Our target is a protein from Alphaproteobacteria that carries a Rap1a immunity protein domain. The site we are looking at is mostly helical, with a neighbouring loop, and it mixes hydrophobic side chains with charged ones.

Here is the target sequence, which may cover just one domain: MRHLLLPAAAISLFAAPVQAMPVREFIARWTAVGKLGEMARLDPELRRLVNELEAILEAWRADVDKGKATGEPIACPPPRGQAKFDSDKLMAYFKALSPAEQEVELKDGLYAYLNKTYPCPMA

And here is our starting binder, a nanobody of 120 residues: EVQLVESGGGLVQPGGSLTLSCAASGSLNSKDILAWYRQAPGKKRELVAGMGGSGKTLYMDSVKGRFTISRDNAKNSVYLQMNSLRAEDTAVYYCAAVRPRDDFLWKEYWGQGTLVTVSS

Folding the sequences together gives this model.
Amino acid sequence: MRHLLLPAAAISLFAAPVQAMPVREFIARWTAVGKLGEMARLDPELRRLVNELEAILEAWRADVDKGKATGEPIACPPPRGQAKFDSDKLMAYFKALSPAEQEVELKDGLYAYLNKTYPCPMA
Amino acid sequence: EVQLVESGGGLVQPGGSLTLSCAASGSLNSKDILAWYRQAPGKKRELVAGMGGSGKTLYMDSVKGRFTISRDNAKNSVYLQMNSLRAEDTAVYYCAAVRPRDDFLWKEYWGQGTLVTVSS
Repeated sequence: MRHLLLPAAAISLFAAPVQAMPVREFIARWTAVGKLGEMARLDPELRRLVNELEAILEAWRADVDKGKATGEPIACPPPRGQAKFDSDKLMAYFKALSPAEQEVELKDGLYAYLNKTYPCPMA
Repeated sequence: EVQLVESGGGLVQPGGSLTLSCAASGSLNSKDILAWYRQAPGKKRELVAGMGGSGKTLYMDSVKGRFTISRDNAKNSVYLQMNSLRAEDTAVYYCAAVRPRDDFLWKEYWGQGTLVTVSS
């Protein structure tokens, strides 16, 4: 281990681990790329933002499936491939959050939206 | 399923003109977003010109007024007319088609590229 260069590890301390993007940042980036209209899909920024959302959606679906197996689902969406995702409704939800609420991580914000959008029937 | 093949690249003098062609196998959809990208040596690939399903066009600033993207539905082809060529236009040019499916889903189809060299 002799003199492992902790300065390289110390650089990690100065560049604290990149936090997950807050809702506020997602709103700003989505709005900026959206100015291209239909041609936003030509900008790699849109692909990056969509990849973030897709990763969270997959995690959310896994958590829904776990809850169904235990009888305590966090949400009751339609089967995979049958739910229509509406990015305009998501953005309206995010923009209606207070500034403090917009500082939560995108994952938490998206989970809250999805759980609200697909509530389970009352028992 | 769409395959794209570019042609028309080559060596041209500054101030010259070239027409790049992009032939699609299979039918281009009216909703397809068509684009030309380029990548110069040592640089990131950049959008040069785009045409939306609406027919609206977009050009990068450095080519505006010199380049024109167009579409010929009968020939299932996309074109880039390049006029007043400059040394900085030297790059591999890629044709792309983007087919929207959903808010989060689109298919991307890419050509293999055609080299344009502008040299005095």

All the structures and binding effects we discuss are predicted by computation, and none is measured. Numbering runs sequentially along each chain, without an antibody scheme.

At the start, the target's Leu42 lies among the binder's Ile33 and Ala35 in CDR1, Leu47 in the framework and Val98 in CDR3. CDR2 meets the target's Glu38 and Met39, while CDR3 reaches across the target's Arg41, Arg47 and Val50 to the loop holding Phe85 and Ser87. Each design is made from, and compared with, the best one so far, which we call the working design.

We begin in CDR3 with p.Pro100Ile, and predicted affinity stays about the same. Isoleucine rests against the target's Arg41, as proline does. Around it, the binder's Val98 loses contact with that arginine and the Asp102 backbone loses its hydrogen bond to it, while Ile33 picks up the target's Glu38. These shifts may cancel out, and the working design is unchanged.

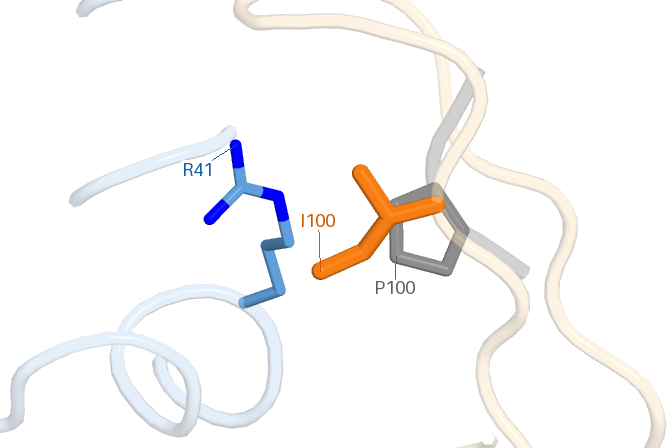
Here is p.Pro100Ile beside the target's Arg41, with the old side chain gray, the new one orange and the target residue blue. Each close-up shows one of several predicted models, with close polar atoms joined by dashes; the text follows the consensus of the predictions, so the two can differ.

In CDR2, p.Ser54Ile leaves computed binding essentially level. Serine hydrogen-bonds to the target's Glu38 through both backbone and side chain. Isoleucine has no hydroxyl and only grazes the glutamate, although the binder's Ile33 gains contact with it. The serine's bonds seem dispensable or easily compensated, but with nothing gained, serine stays.

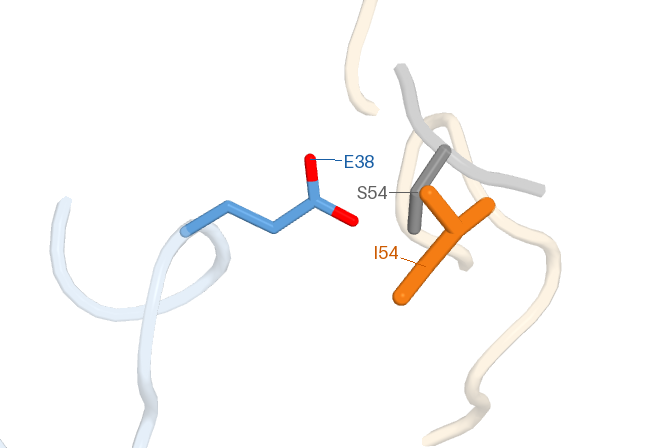
This view shows p.Ser54Ile with the target's Glu38.

Further along CDR2 comes p.Leu58Phe, and predicted affinity falls sharply. Leucine lies against the target's Met39. With phenylalanine, the binder cannot be placed reliably, so we have no new contacts to read. A plausible inference is that the rigid ring is too bulky for a spot that suits leucine, which we keep.

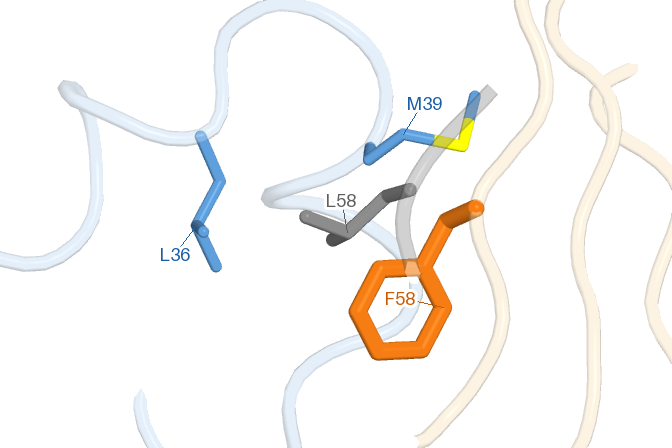
The mutation p.Leu58Phe appears with the target's Leu36 and Met39.

With p.Gly50Ile, also in CDR2, the modelled interaction gets much weaker. Glycine sits just at the edge of contact with the target's Met39 and Leu42, and the variant yields no trustworthy arrangement of the complex. Having no side chain may be what leaves room for those target residues. Glycine remains.

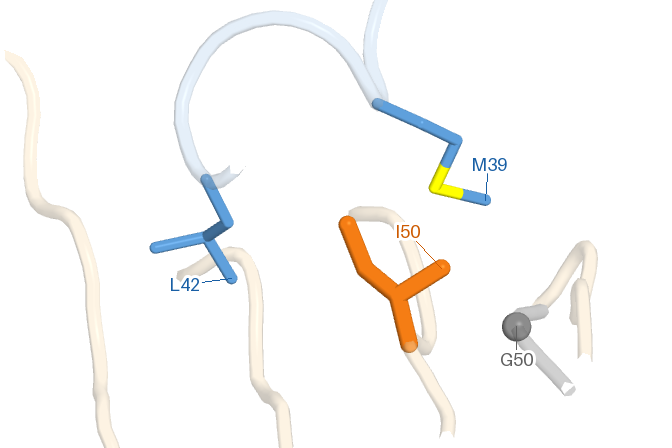
We see p.Gly50Ile alongside the target's Met39 and Leu42.

Back at position 54, p.Ser54Arg makes no appreciable difference to predicted affinity. You might expect a salt bridge with the target's Glu38, but arginine merely brushes it. The serine's hydrogen bonds go, and the binder's Ile33 again moves against Glu38. Opposite charges nearby do not guarantee a pairing, and we leave this mutation behind.

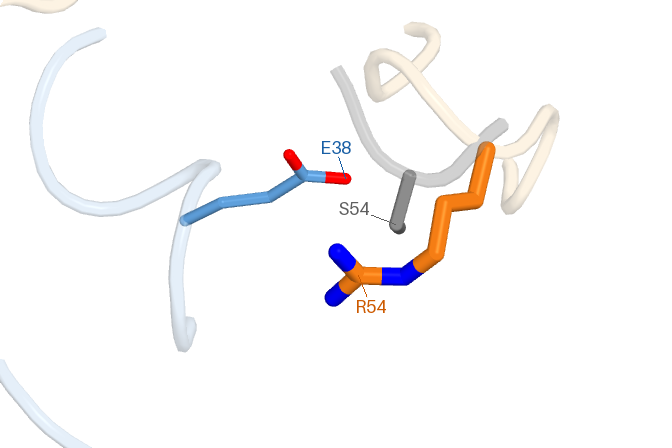
The target's Glu38 is drawn next to p.Ser54Arg.

Now take p.Asp103Ser in CDR3, where computed binding holds steady. Aspartate touches the target's Ser87 and hydrogen-bonds to its backbone and side chain, but it also sits near the target's negatively charged Asp86. Serine only skims the target's Arg41 and Ser87. Relief from repulsion may offset the lost bonds, and aspartate stays.

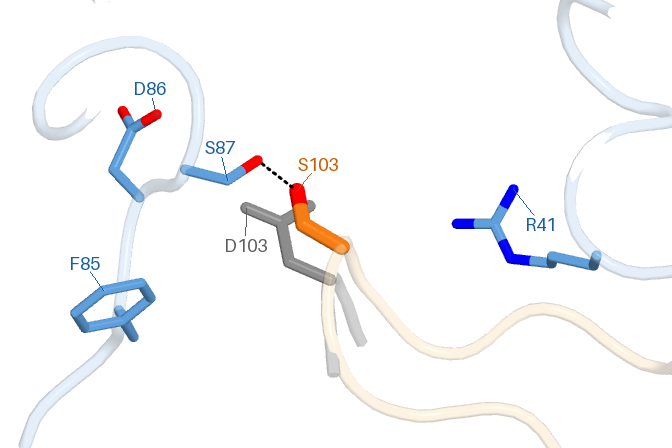
Around p.Asp103Ser are the target's Arg41, Phe85, Asp86 and Ser87.

At the same position, p.Asp103Thr leaves the modelled interaction about as strong as before. Threonine gives up the contacts with the target's Ser87, removes the charge near Asp86, and makes a backbone hydrogen bond to Arg41. This looks like another even trade, so we do not adopt it.

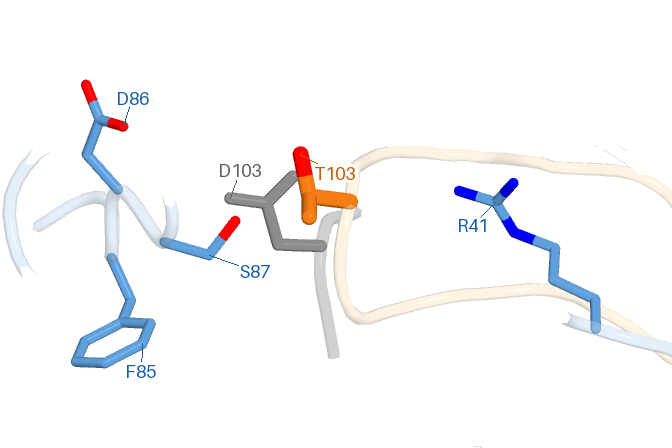
This is p.Asp103Thr among the target's Arg41, Phe85, Asp86 and Ser87.

One residue along, we have p.Phe104Ile, and predicted affinity rises. Phenylalanine contacts the target's Val50, Leu53, Leu57 and Phe85. Isoleucine keeps Val50 and Phe85 but exchanges the leucines for Trp30, and the binder's Asp103 gains a backbone hydrogen bond to the target's Arg41. The smaller, branched side chain may fit this hydrophobic patch in a way that lets CDR3 settle better. This becomes the working design.

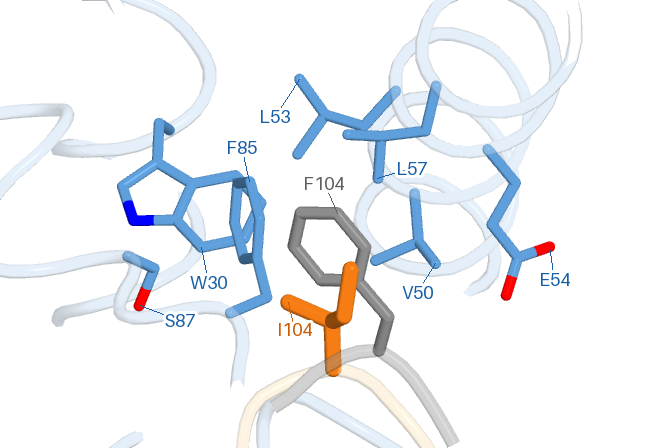
Here p.Phe104Ile is shown with target residues including Trp30, Val50, Leu53, Leu57 and Phe85.

On that background, p.Ala35Val in CDR1 sends computed binding down. Both side chains touch the target's Leu42, but with valine the binder's framework Tyr37 loses its hydrogen bond to the Leu42 backbone. The extra bulk probably nudges the leucine out of position, so we retain alanine.

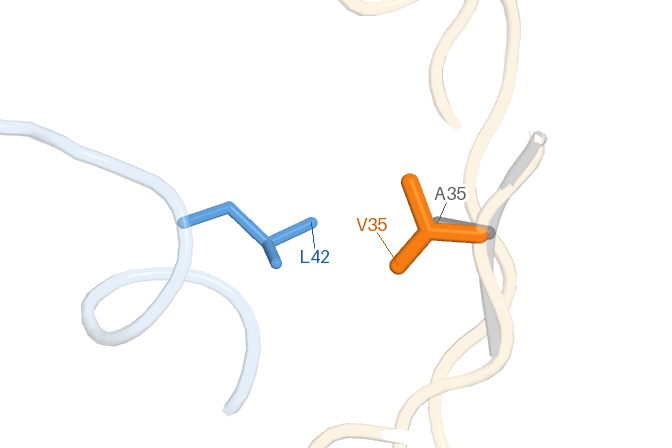
For p.Ala35Val, the old binder is laid onto the new pose beside the target's Leu42.

The next design combines CDR2 and CDR3 mutations, p.Gly50Met/p.Gly52Ile/p.Trp106Met, and the modelled interaction gets far weaker. Beforehand, both glycines lie at the fringe of the target's Met39, and tryptophan spreads across the target's Arg41, Leu46, Arg47 and Val50. Afterwards, there is no dependable model of the complex. Crowding in CDR2 and loss of the broad ring are both plausible causes, but we cannot separate them. We drop the whole set.

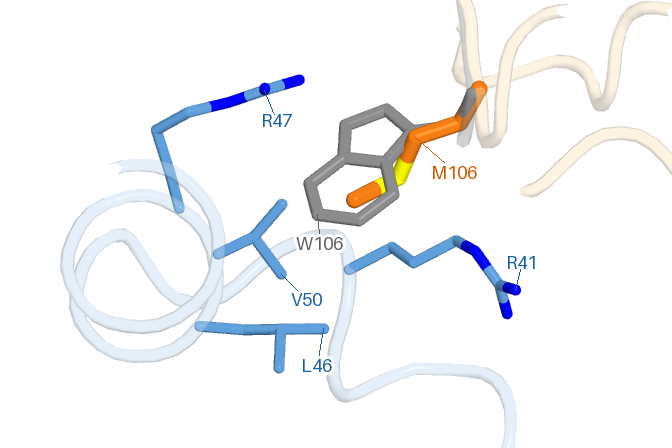
The variant carrying p.Trp106Met is laid onto the earlier design's pose, with the target's Arg41, Leu46, Arg47 and Val50.

What about p.Gly52Ala by itself? Predicted affinity hardly moves. The added methyl group turns a glancing approach to the target's Glu38 and Met39 into real packing, but the backbones of the binder's Gly53 and Ser54 stop hydrogen-bonding to Glu38. One effect appears to pay for the other, and glycine stays.

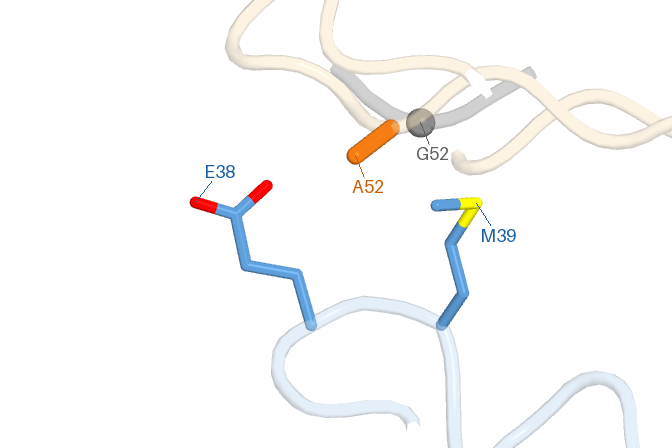
The target's Glu38 and Met39 accompany p.Gly52Ala.

We return to p.Pro100Ile, now with Ile104 in place, and computed binding goes up. Position 100 still leans on the target's Arg41, while the binder's Ile33 and the Asp102 backbone lose their contacts with that arginine. Those changes do not explain the gain. Since the same mutation is neutral alongside Phe104, releasing proline's backbone constraint may help only once the loop is seated differently. Ile100 joins the working design.

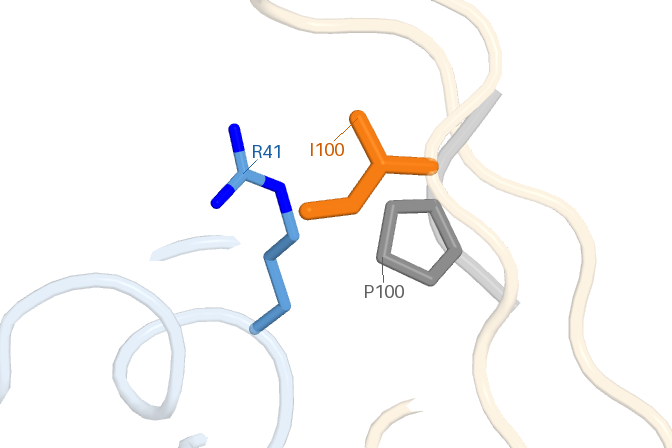
This close-up shows p.Pro100Ile and the target's Arg41.

In CDR1, p.Ile33Pro makes predicted affinity fall steeply. Isoleucine spans the target's Glu38 and Leu42, whereas proline reaches only Leu42. The binder's Leu47, Lys56 and Asp103 also lose their packing against the target's Leu42, Met39 and Asp86, respectively. Such scattered losses suggest that proline distorts the backbone and shifts how the binder sits. We keep isoleucine.

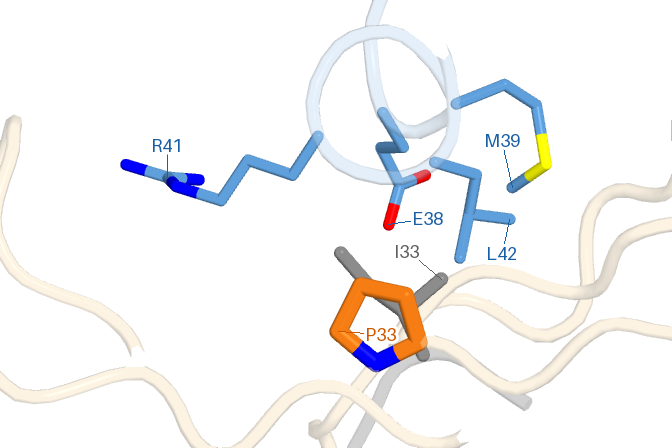
We see p.Ile33Pro with the target's Glu38, Met39, Arg41 and Leu42.

With a mutation in each CDR, p.Leu28Ile/p.Gly52Ala/p.Asp103Thr, computed binding goes down a long way. Position 28 has no lasting target contact in either form. Ala52 again packs against the target's Glu38 and Met39 while the CDR2 backbone bonds to Glu38 disappear, and the binder's Ile33 gains contact with Met39. Thr103 keeps the backbone bond to the target's Arg41 but lets go of Phe85, Asp86 and Ser87. Ala52 and Thr103 are each neutral on earlier backgrounds, so the cause could be their combination, the new background or Ile28. None goes forward.

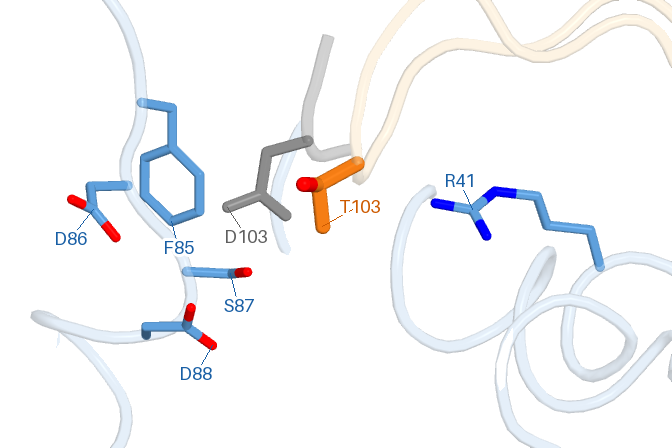
From this design, p.Asp103Thr is drawn with the target's Arg41, Phe85, Asp86, Ser87 and Asp88.

Next is p.Ile33Thr/p.Leu34Asn/p.Leu58Ile, and the modelled interaction becomes much weaker. Thr33 still touches the target's Leu42 but swaps packing on Glu38 for a hydrogen bond to its backbone. Position 34 scarcely reaches Leu42 either way. Ile58 holds on to the target's Met39, though the binder's Lys56 loses it. Making CDR1 more polar may cost hydrophobic packing, but no single mutation can be blamed. The working design stands.

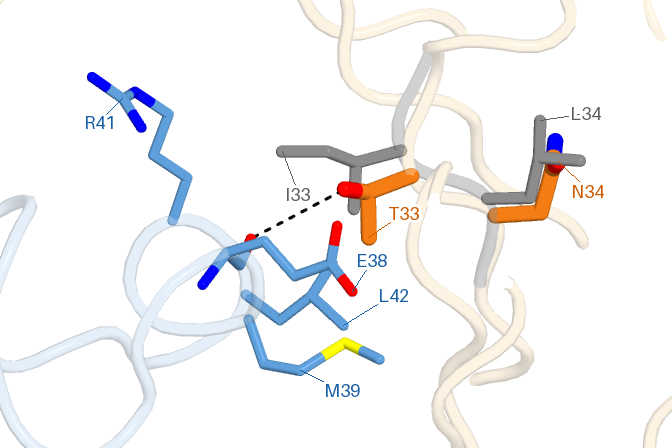
Shown together are p.Ile33Thr/p.Leu34Asn and the target's Glu38, Met39, Arg41 and Leu42.

For p.Asn29Phe/p.Met51Arg/p.Lys107Asp, again spread over the CDRs, predicted affinity rises. Positions 29 and 107 make no consistent target contact before or after, and position 51 only grazes the target's Met39 in both forms. The binder's Lys56 even loses contact with Met39, as does Asp103 with the target's Phe85. The contacts do not account for this result, which might reflect loop shape or charge distribution. We carry the mutations forward together.

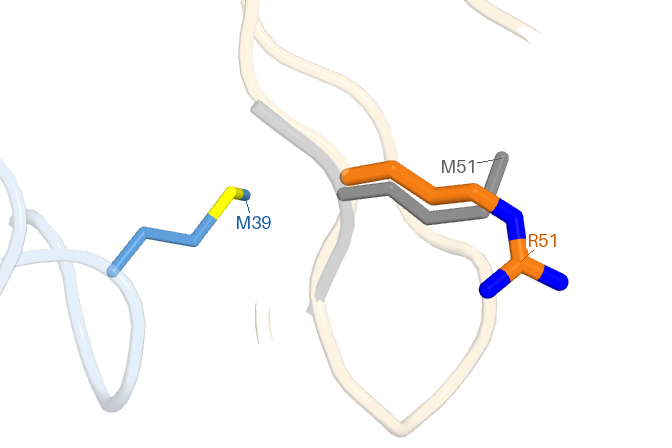
Here is p.Met51Arg near the target's Met39.

In CDR3, p.Glu108Val leaves computed binding about where it is. Glutamate forms a salt bridge with the target's Arg47, and valine makes no persistent contact at all. The bridge may contribute little overall, as often happens when water competes for charged groups. Glutamate stays.

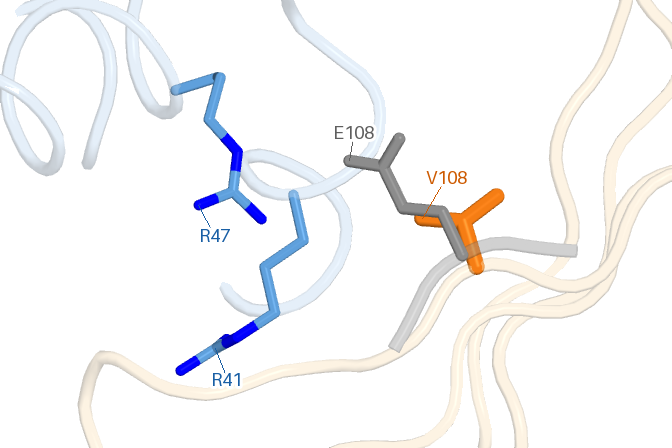
The mutation p.Glu108Val is shown with the target's Arg41 and Arg47.

The best design overall therefore carries p.Asn29Phe/p.Met51Arg/p.Pro100Ile/p.Phe104Ile/p.Lys107Asp. Its predicted affinity is far above that of the start, and its interface is modelled with confidence.

Its sequence is: EVQLVESGGGLVQPGGSLTLSCAASGSLFSKDILAWYRQAPGKKRELVAGRGGSGKTLYMDSVKGRFTISRDNAKNSVYLQMNSLRAEDTAVYYCAAVRIRDDILWDEYWGQGTLVTVSS

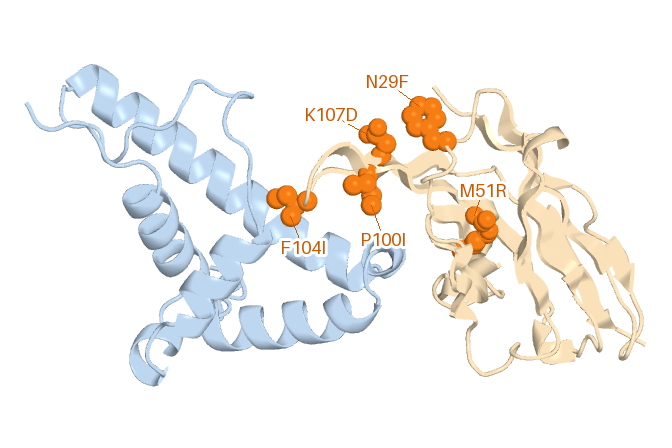
The whole final complex has the target in pale blue and the binder in pale orange, with side chains that differ from the start as orange spheres.

So what does this target want from a binder? In CDR3, the predictions favor branched hydrophobic side chains: Ile104 against the target's Trp30, Val50 and Phe85 and, with that in place, Ile100 against Arg41. The binder's Trp106 supplies a broad aromatic surface alongside them, though it is never tested alone. Phe29, Arg51 and Asp107 in the binder are favored as a set.

Around the target's Glu38, Met39 and Leu42, the predictions favor keeping the binder's close fit: aliphatic Ile33 and Leu58, small Ala35 and Gly50, and Tyr37 within hydrogen-bonding reach of the target backbone. The binder's polar Ser54, Asp103 and Glu108 tolerate the single replacements tried, without benefit. What the predictions advise against is proline at binder position 33, extra bulk at 35, 50 or 58, and assuming that a mutation that is neutral in one design will stay neutral in another.